User: The target is an ANR family transcriptional regulator from Enterobacteriaceae, possibly just one domain of it, and the binder is an antibody Fv.

Target sequence: MAILFDRAKSDKPCSPFMSYATSAVIAEQKGEFQRAADSWKQAFSLAKMEVNSIYAASRMEFCRHAAHRGWGVPYES

Starting design: VH: EVQLVQSGAEVKKPGSSVKVSCKASGYTFTKATIHWVRQAPGQGLEWIGEILPIISSTKYNQKFKDRATLTVDKSTSTAYMELSSLRSEDTAVYYCARQDLTTDIGALDVWGQGTLVTVSS VL: DIQMTQSPSSVSASVGDRVTITCKASQSVGTDLAWYQQKPGKSPKLLIYKVGNLYSGVPSRFSDSGSGTDFTLTISSLQPEDFATYFCQQYDRLPSTFGGGTKVEIK

Here is the predicted structure of the unmutated complex.
């Protein structure tokens, strides 16, 4: 039984938007919410399609909230 | 060219509400956060809150959370601040100000001209 | 909330003087600090953001320094147009807070 992998999703994205969005997702997965929020802000600033702007803004605000509430891993050092 | 133009001065009685408008021009309205800041006569600046127009996400200074409401109309590029249950201590100039999300500035780089709200019996 | 304490509350100075204004935060704000200039009857103008970053169009005689809790704004050679009130702002965390202001006036 072969396991199907989407190798396109495992490669670094070519676009500046996708680069920052990928970095933001990685930071979220590590619980580094302030870093994630900063990366989503960069993605948001580069978004050309409204759907991408809304998505990046929503993730940015979630991550800002999570960081403010002290969720995730400590980042003070 | 970037401008924030606010509605005119208002005189209000205690217990009433005021709604100040802030019309933006010269930039992409949905790519910046609008902040509201007030300044009582002869005093410093006090942050009321912010709104991100693309998703209408708001953050409030806890001091104002029960009385302040921030909204936007994206179709007219206009932000609004409503303050209810007014008292004499709310007499101040109310400013809207922009935080551009397309740069790393983070601070308030463009300010409206201010709206004087006077609360008197 | 982070209290921003600004000193002095006023400074009397002459054209050409070096003026230093200080701002102290009750907790560390890193470098997320901005300085604004306000003239009577006008809205504030951004001078410096994120410590060390001069906003577009601001003269190079304005500079700042600091990190954490202690910050300074320096005007290296005061000009007639610099007589105004100056505010610091921390924007590291909510609610964003401002110093009480420093009025720079003619001696």
């Amino acid at each position: 039984m072969a396991i199907l992998f989407d190798r396109a999703k495992s490669d670094k994205p070519c676009s500046p938007f996708m680069s920052y969005a990928t970095s933001a997702v990685i930071a979220e997965q590590k619980g580094e919410f302030q870093r994630a929020a900063d990366s989503w802000k960069q993605a948001f600033s580069l978004a050309k399609m409204e759907v991408n702007s809304i998505y990046a803004a929503s993730r940015m605000e979630f991550c800002r909230h999570a960081a403010h509430r002290g969720w995730g891993v400590p980042y003070e050092s | 060219e970037v401008q924030l133009v606010q509605s005119g001065a208002e005189v209000k009685k205690p217990g009433s509400s005021v709604k100040v408008s802030c019309k933006a021009s010269g930039y992409t309205f949905t790519k910046a956060t609008i902040h509201w800041v007030r300044q009582a006569p002869g005093q410093g600046l006090e942050w009321i809150g912010e709104i991100l127009p693309i998703i209408s996400s708001t953050k409030y200074n806890q001091k104002f959370k029960d009385r302040a409401t921030l909204t936007v109309d994206k179709s007219t590029s206009t932000a609004y601040m409503e303050l209810s249950s007014l008292r004499s201590e709310d007499t101040a100039v109310y400013y809207c100000a922009r935080q551009d999300l397309t740069t790393d500035i983070g601070a308030l780089d463009v300010w409206g001209q201010g709206t004087l709200v006077t609360v008197s019996s | 909330d982070i209290q921003m304490t600004q000193s002095p509350s006023s400074v009397s100075a002459s054209v050409g003087d070096r003026v230093t204004i200080t701002c102290k935060a009750s907790q560390s704000v890193g470098t997320d600090l901005a300085w604004y200039q306000q003239k009577p009857g006008k809205s504030p103008k951004l001078l410096i953001y994120k410590v060390g970053n001069l906003y577009s169009g601001v003269p190079s005689r304005f500079s700042d320094s600091g990190s954490g809790t202690d910050f300074t704004l320096t005007i290296s050679s005061l000009q007639p147009e610099d007589f105004a009130t100056y505010f610091c702002q921390q924007y590291d965390r909510l609610p964003s807070t401002f110093g009480g202001g420093t009025k720079v006036e003619i001696k």

How does this design sit on the target?

Model: All the structures and outcomes here are computed predictions, and none is an experimental measurement. HC and LC mark the binder's heavy and light chains, each numbered sequentially rather than by an antibody scheme.

The heavy chain covers a mostly helical surface. HC Lys31, HC Ile54 and HC Leu101 gather around target Phe44, while HC Asp104 forms a salt bridge with target Lys41. At a charged patch, HC Lys59 pairs with target Glu61 and HC Glu50 with target Arg64, though each also lies near a like charge.

User: What does LC Leu94 to Met do?

Model: Predicted binding is about the same, so the starting design remains the baseline. In CDR-L3, leucine only grazes target His68, and methionine finds no lasting contact. HC Lys31 gains a hydrogen bond to the backbone of target Ser45, without evident benefit.

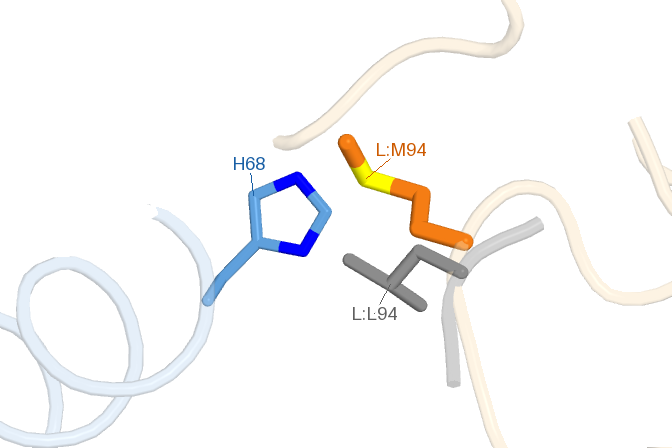
LC Leu94 to Met near target His68, with the old side chain gray, the new one orange and the target's residues blue. In every panel, a dashed line is a polar contact in that particular model; some don't hold up in repeat predictions, and the text doesn't count them.

User: And HC Lys31 to Glu?

Model: This candidate is far less likely to bind, by the model, and is dropped. The CDR-H1 lysine rests on target Phe44 and hydrogen-bonds to the backbone of target Phe44 and Ala47. With glutamate, the binder cannot be placed reliably. Backbone carbonyls at the end of a helix generally favor a positive donor, so an acid is probably a poor match.

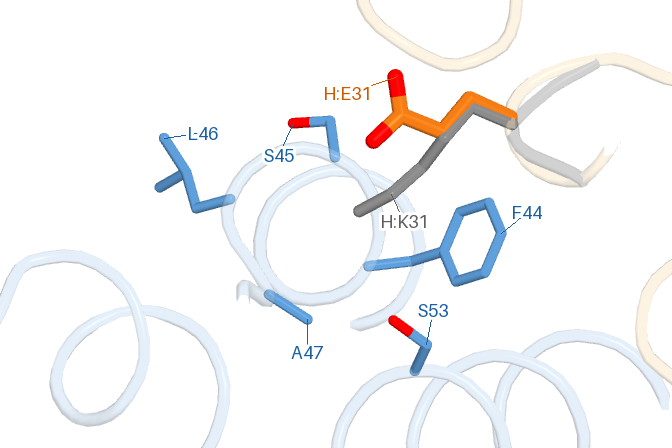
HC Lys31 to Glu, overlaid on the earlier design's pose, with target Phe44, Ser45 and Ala47.

User: How does HC Leu101 to Tyr fare?

Model: It leaves predicted binding essentially unchanged, and leucine stays. From CDR-H3, leucine lies against target Phe44, while tyrosine also reaches target Lys41 and Met60. However, HC Leu52 shifts from target Glu61 to Phe44, and HC Glu50 loses its salt bridge with target Arg64. The gains and losses may cancel.

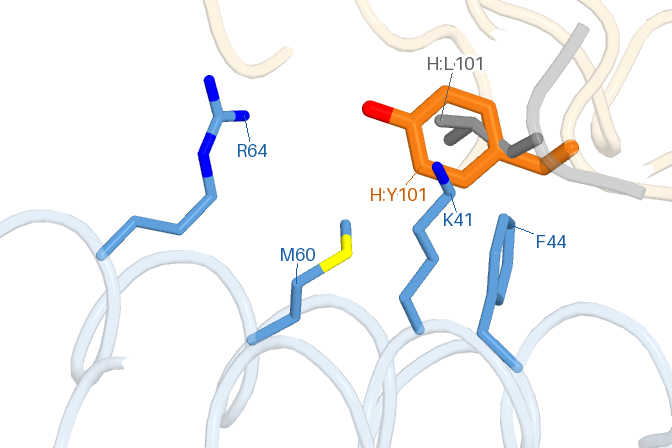
HC Leu101 to Tyr, with target Lys41, Phe44, Met60 and Arg64.

User: What about HC Gly106 to Asp?

Model: The candidate is predicted to bind more tightly and becomes the baseline. Glycine at this CDR-H3 position has no stable contact, whereas aspartate forms a salt bridge with target Lys41. HC Lys59 also settles against target Arg64. Reaching the target's lysine plausibly helps, though this mutation alone cannot separate charge from added contact.

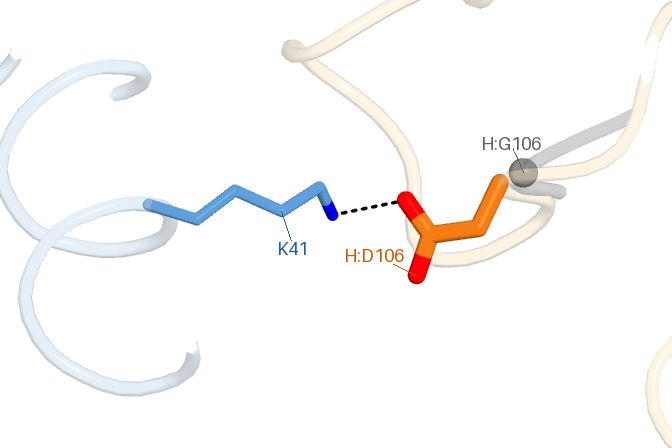
HC Gly106 to Asp, with target Lys41.

User: What happens with HC Leu52 to His, HC Lys59 to Asn and HC Leu101 to Gln together?

Model: The combination is predicted to bind more weakly, and none of it is kept. In CDR-H2, HC Leu52 sits against target Glu61, but histidine only skims that residue and target Met60. HC Asn59 offers target Glu61 a hydrogen bond in place of a salt bridge and no longer leans on target Arg64. HC Gln101 still touches target Phe44.

Elsewhere, HC Ser57 loses its hold on target Glu61, and HC Asp104 its salt bridge with target Lys41. Weaker charge pairing may be the cause, but no single mutation can be blamed.

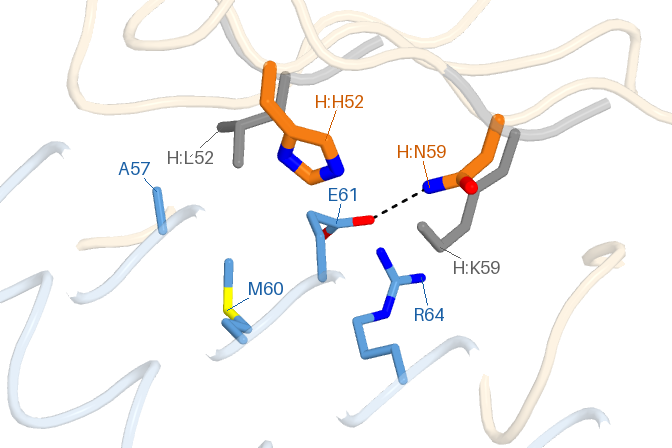
HC Lys59 to Asn and HC Leu52 to His, with target Ala57, Met60, Glu61 and Arg64.

User: And HC Ser57 to Asp?

Model: By the model, it is about as likely to bind as the baseline, which stands. The CDR-H2 serine touches target Glu61 and hydrogen-bonds to it. Aspartate stays in contact but replaces that bond with a nearby like charge. This looks unfavorable, and the contacts do not explain why it is tolerated.

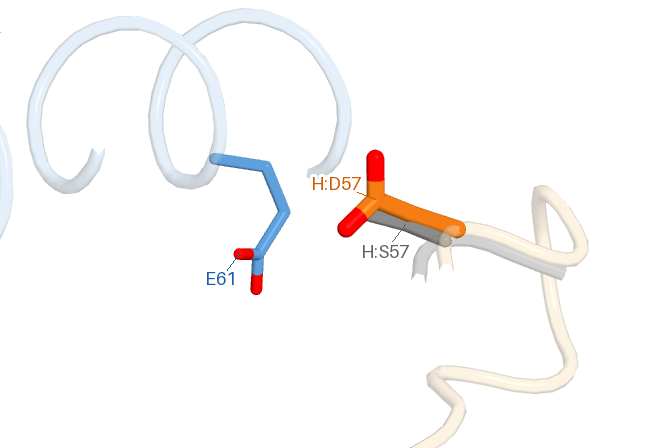
HC Ser57 to Asp, with target Glu61.

User: What comes of HC Thr103 to Tyr?

Model: Weaker binding is predicted, so threonine stays. This CDR-H3 residue makes a backbone hydrogen bond with target Lys41, which tyrosine hardly reaches. HC Asp104 also loses its hydrogen bond to target Gln42, and HC Ser57 and HC Lys59 lose their packing against target Glu61 and Arg64, respectively. The bulky ring may shift how the loop seats.

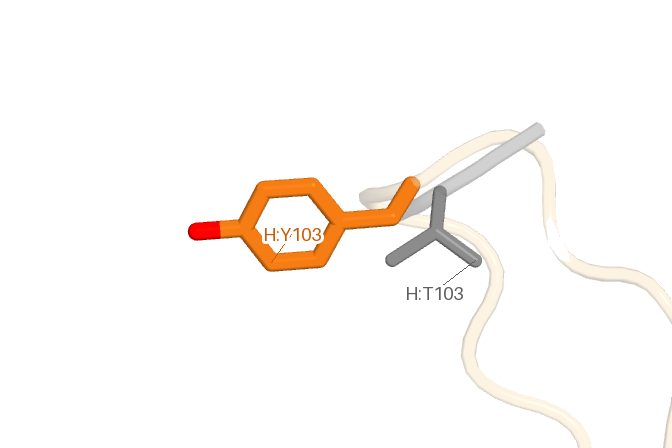
HC Thr103 to Tyr, with no target residue near enough to draw.

User: How about HC Lys31 to Arg?

Model: This candidate is more likely to bind, by the model, and is the new baseline, with HC Asp106 retained. Arginine keeps the packing and backbone hydrogen bond at target Phe44, and bonds to the backbone of target Ser45 instead of Ala47. HC Lys59 gains a hydrogen bond to the backbone of target Glu61. Arginine's broad, positive head may suit the helix end in this setting.

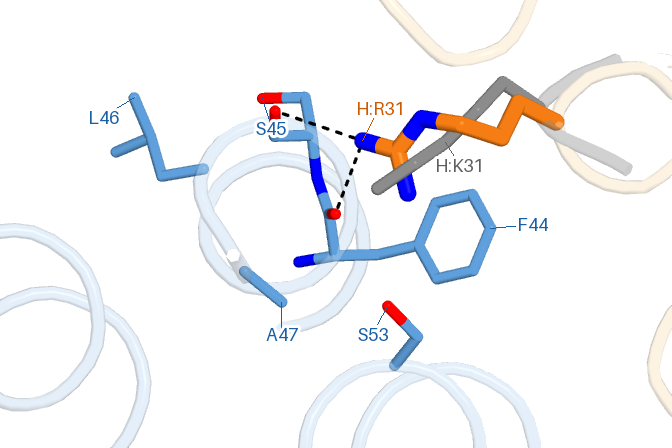
HC Lys31 to Arg, with target Phe44, Ser45 and Ala47.

User: And HC Arg31 to Glu?

Model: Binding becomes far less likely, by the model, and arginine is kept. Where arginine bonds to the backbone of target Phe44 and Ser45, glutamate again yields no trustworthy arrangement of the complex. That strengthens the inference that this site needs a positive hydrogen-bond donor.

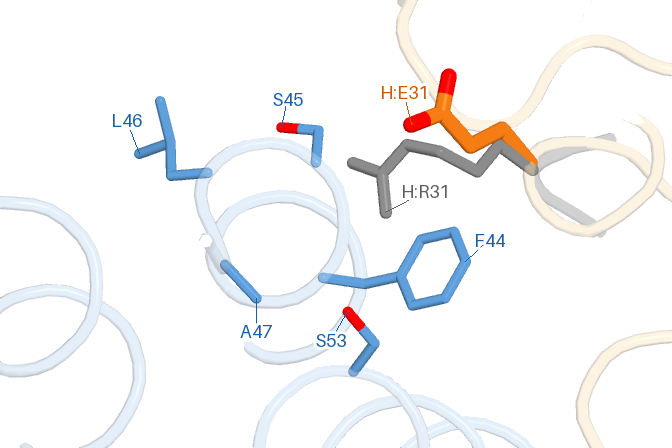
HC Arg31 to Glu, with target Phe44, Ser45 and Ala47.

User: What about combining HC Thr33 to Arg, LC Asp92 to Lys and LC Arg93 to Gly?

Model: Together they are predicted to make the design bind more tightly, and all three enter the baseline. HC Thr33, in CDR-H1, has no persistent contact. Arginine forms a salt bridge with target Glu61 and lies against target Arg64 despite their like charges. Meanwhile, HC Ser57 lets go of target Glu61, and HC Lys59 loses its bond to that residue's backbone.

Neither CDR-L3 position engages the target steadily, before or after. The new salt bridge is a plausible explanation, but no candidate isolates it, so the credit belongs to the group.

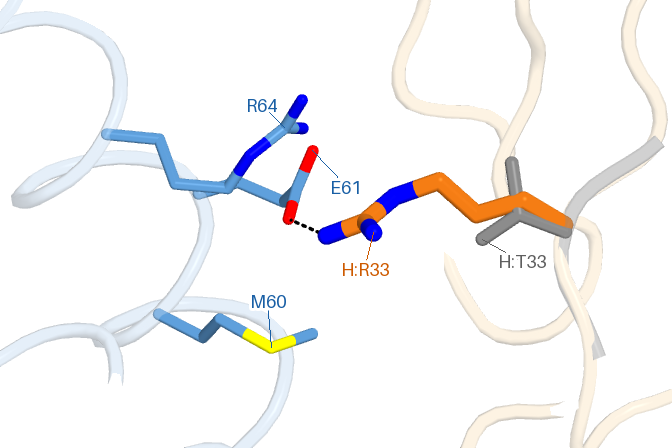
HC Thr33 to Arg, with target Met60, Glu61 and Arg64.

User: What does LC Asp32 to Ser do?

Model: The prediction hardly moves, and the baseline holds. Neither residue at this CDR-L1 position keeps contact with the target, which may be why removing the charge matters so little.

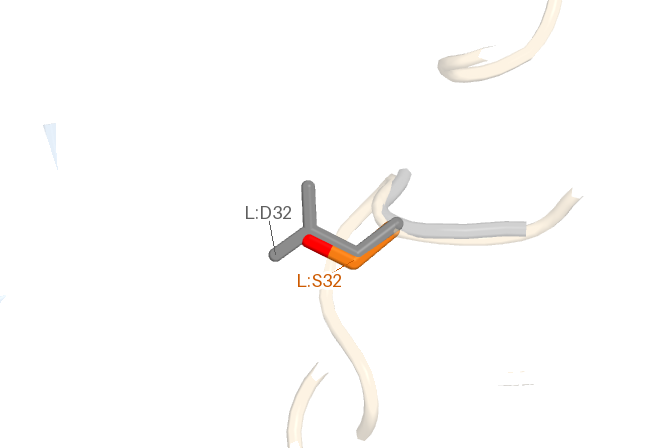
LC Asp32 to Ser, with no target residue within drawing range.

User: And HC Asp106 to Trp?

Model: It is predicted to bind far more weakly, so aspartate stays. Tryptophan trades the salt bridge with target Lys41 for packing against target Asp38 and Lys41. HC Lys59 stops resting on target Arg64, while HC Arg31 gains a hydrogen bond to target Ser53. The large, rigid ring may fit poorly here, beyond any cost of losing the charge.

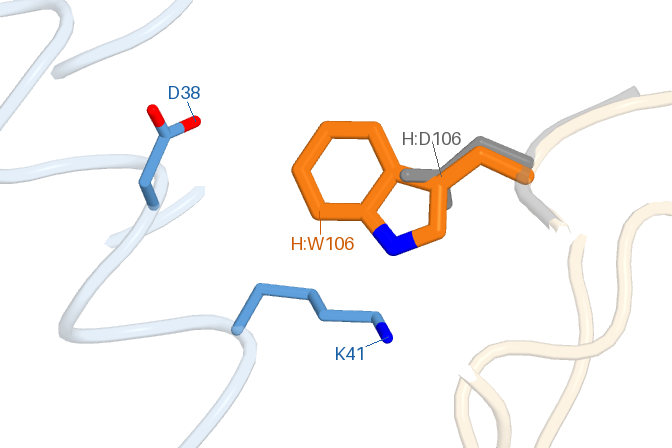
HC Asp106 to Trp, with target Asp38 and Lys41.

User: How does HC Leu101 to Met compare?

Model: It is expected to bind about as tightly as the baseline and is not adopted. Leucine now touches target Lys41 and Phe44, and methionine adds target Met60. As with tyrosine, the extra reach brings no clear advantage.

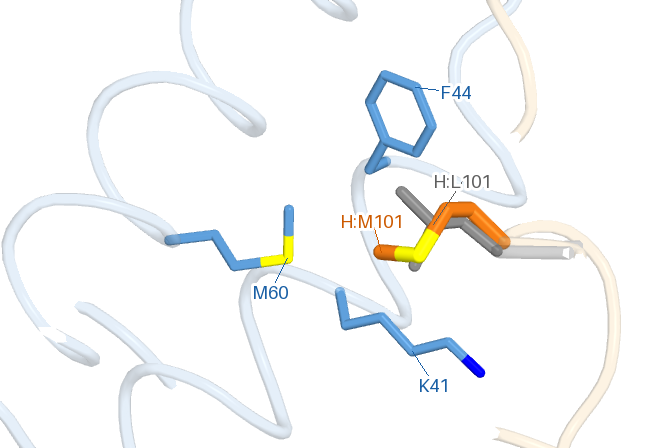
HC Leu101 to Met, with target Lys41, Phe44 and Met60.

User: What about HC Asp106 to Leu?

Model: The model finds it about equally likely to bind, and aspartate remains. Leucine gives up the salt bridge but nestles against target Lys41, whose long side chain offers a nonpolar surface. Negative charge therefore seems dispensable. A medium-sized residue that meets this lysine may be enough, with glycine too small and tryptophan too large.

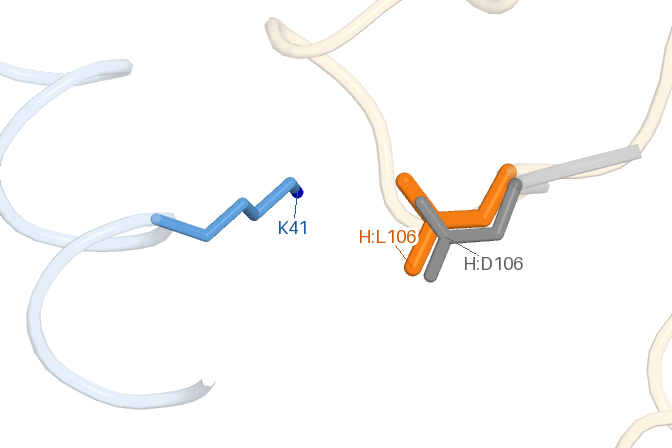
HC Asp106 to Leu, with target Lys41.

User: And HC Arg31 to Lys?

Model: Predicted binding is much the same, so the baseline keeps arginine. Lysine moves a hydrogen bond from the backbone of target Ser45 to Ala47, and rests on target Phe44 instead of Ser45. HC Ile54 loses contact with target Ser53, and HC Lys59 loses both its salt bridge with target Glu61 and its packing against target Arg64. Arginine's earlier advantage does not recur in this background, and the contacts do not say why.

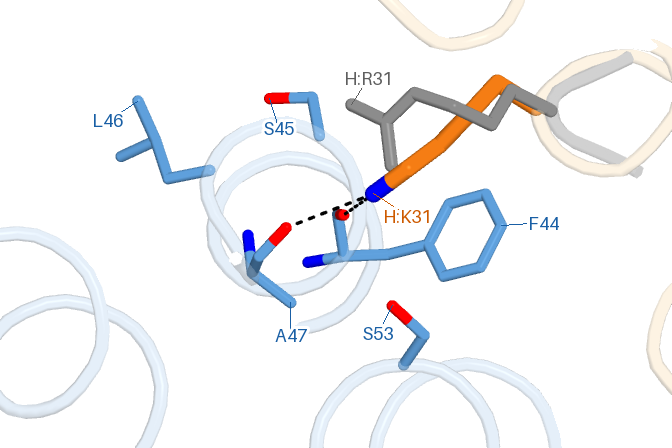
HC Arg31 to Lys, with target Phe44, Ser45 and Ala47.

User: Which design is best overall?

Model: It is the one carrying HC Lys31 to Arg, HC Thr33 to Arg, HC Gly106 to Asp, LC Asp92 to Lys and LC Arg93 to Gly. It is predicted to bind far more tightly than the start, with a confidently modelled interface.

Final design: VH: EVQLVQSGAEVKKPGSSVKVSCKASGYTFTRARIHWVRQAPGQGLEWIGEILPIISSTKYNQKFKDRATLTVDKSTSTAYMELSSLRSEDTAVYYCARQDLTTDIDALDVWGQGTLVTVSS VL: DIQMTQSPSSVSASVGDRVTITCKASQSVGTDLAWYQQKPGKSPKLLIYKVGNLYSGVPSRFSDSGSGTDFTLTISSLQPEDFATYFCQQYKGLPSTFGGGTKVEIK

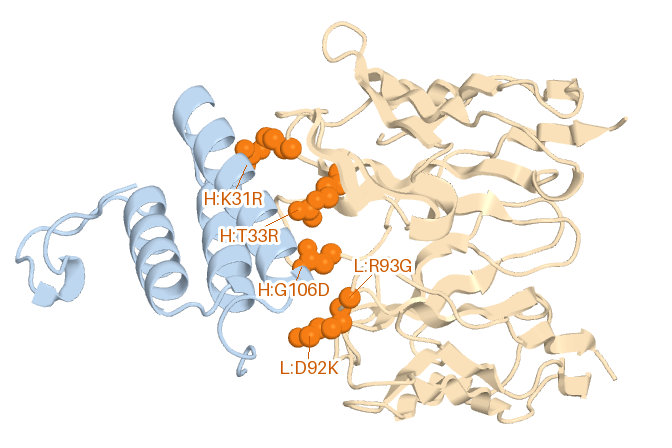
The whole final complex, with the target pale blue, the binder pale orange and side chains that differ from the start as orange spheres.

User: What does this target want from a binder?

Model: The predictions favor a positive donor, arginine or lysine, at HC position 31, facing the target backbone around Phe44. Nonpolar packing comes from HC Ile54, HC Ile55 and HC Leu101, and tyrosine or methionine serves about as well at HC position 101. Beside target Lys41, they favor threonine at HC position 103 and a medium-sized residue, aspartate or leucine, at HC position 106. Opposite target Glu61, they lean toward positive residues at HC positions 33 and 59, though that evidence comes from combined mutations.

They argue against glutamate at HC position 31, tyrosine at HC position 103, tryptophan at HC position 106, and the joint polar replacement of HC Leu52, Lys59 and Leu101. The light chain contributes little direct contact, with LC Leu94 resting on target His68, so the heavy-chain loops carry the predicted interface.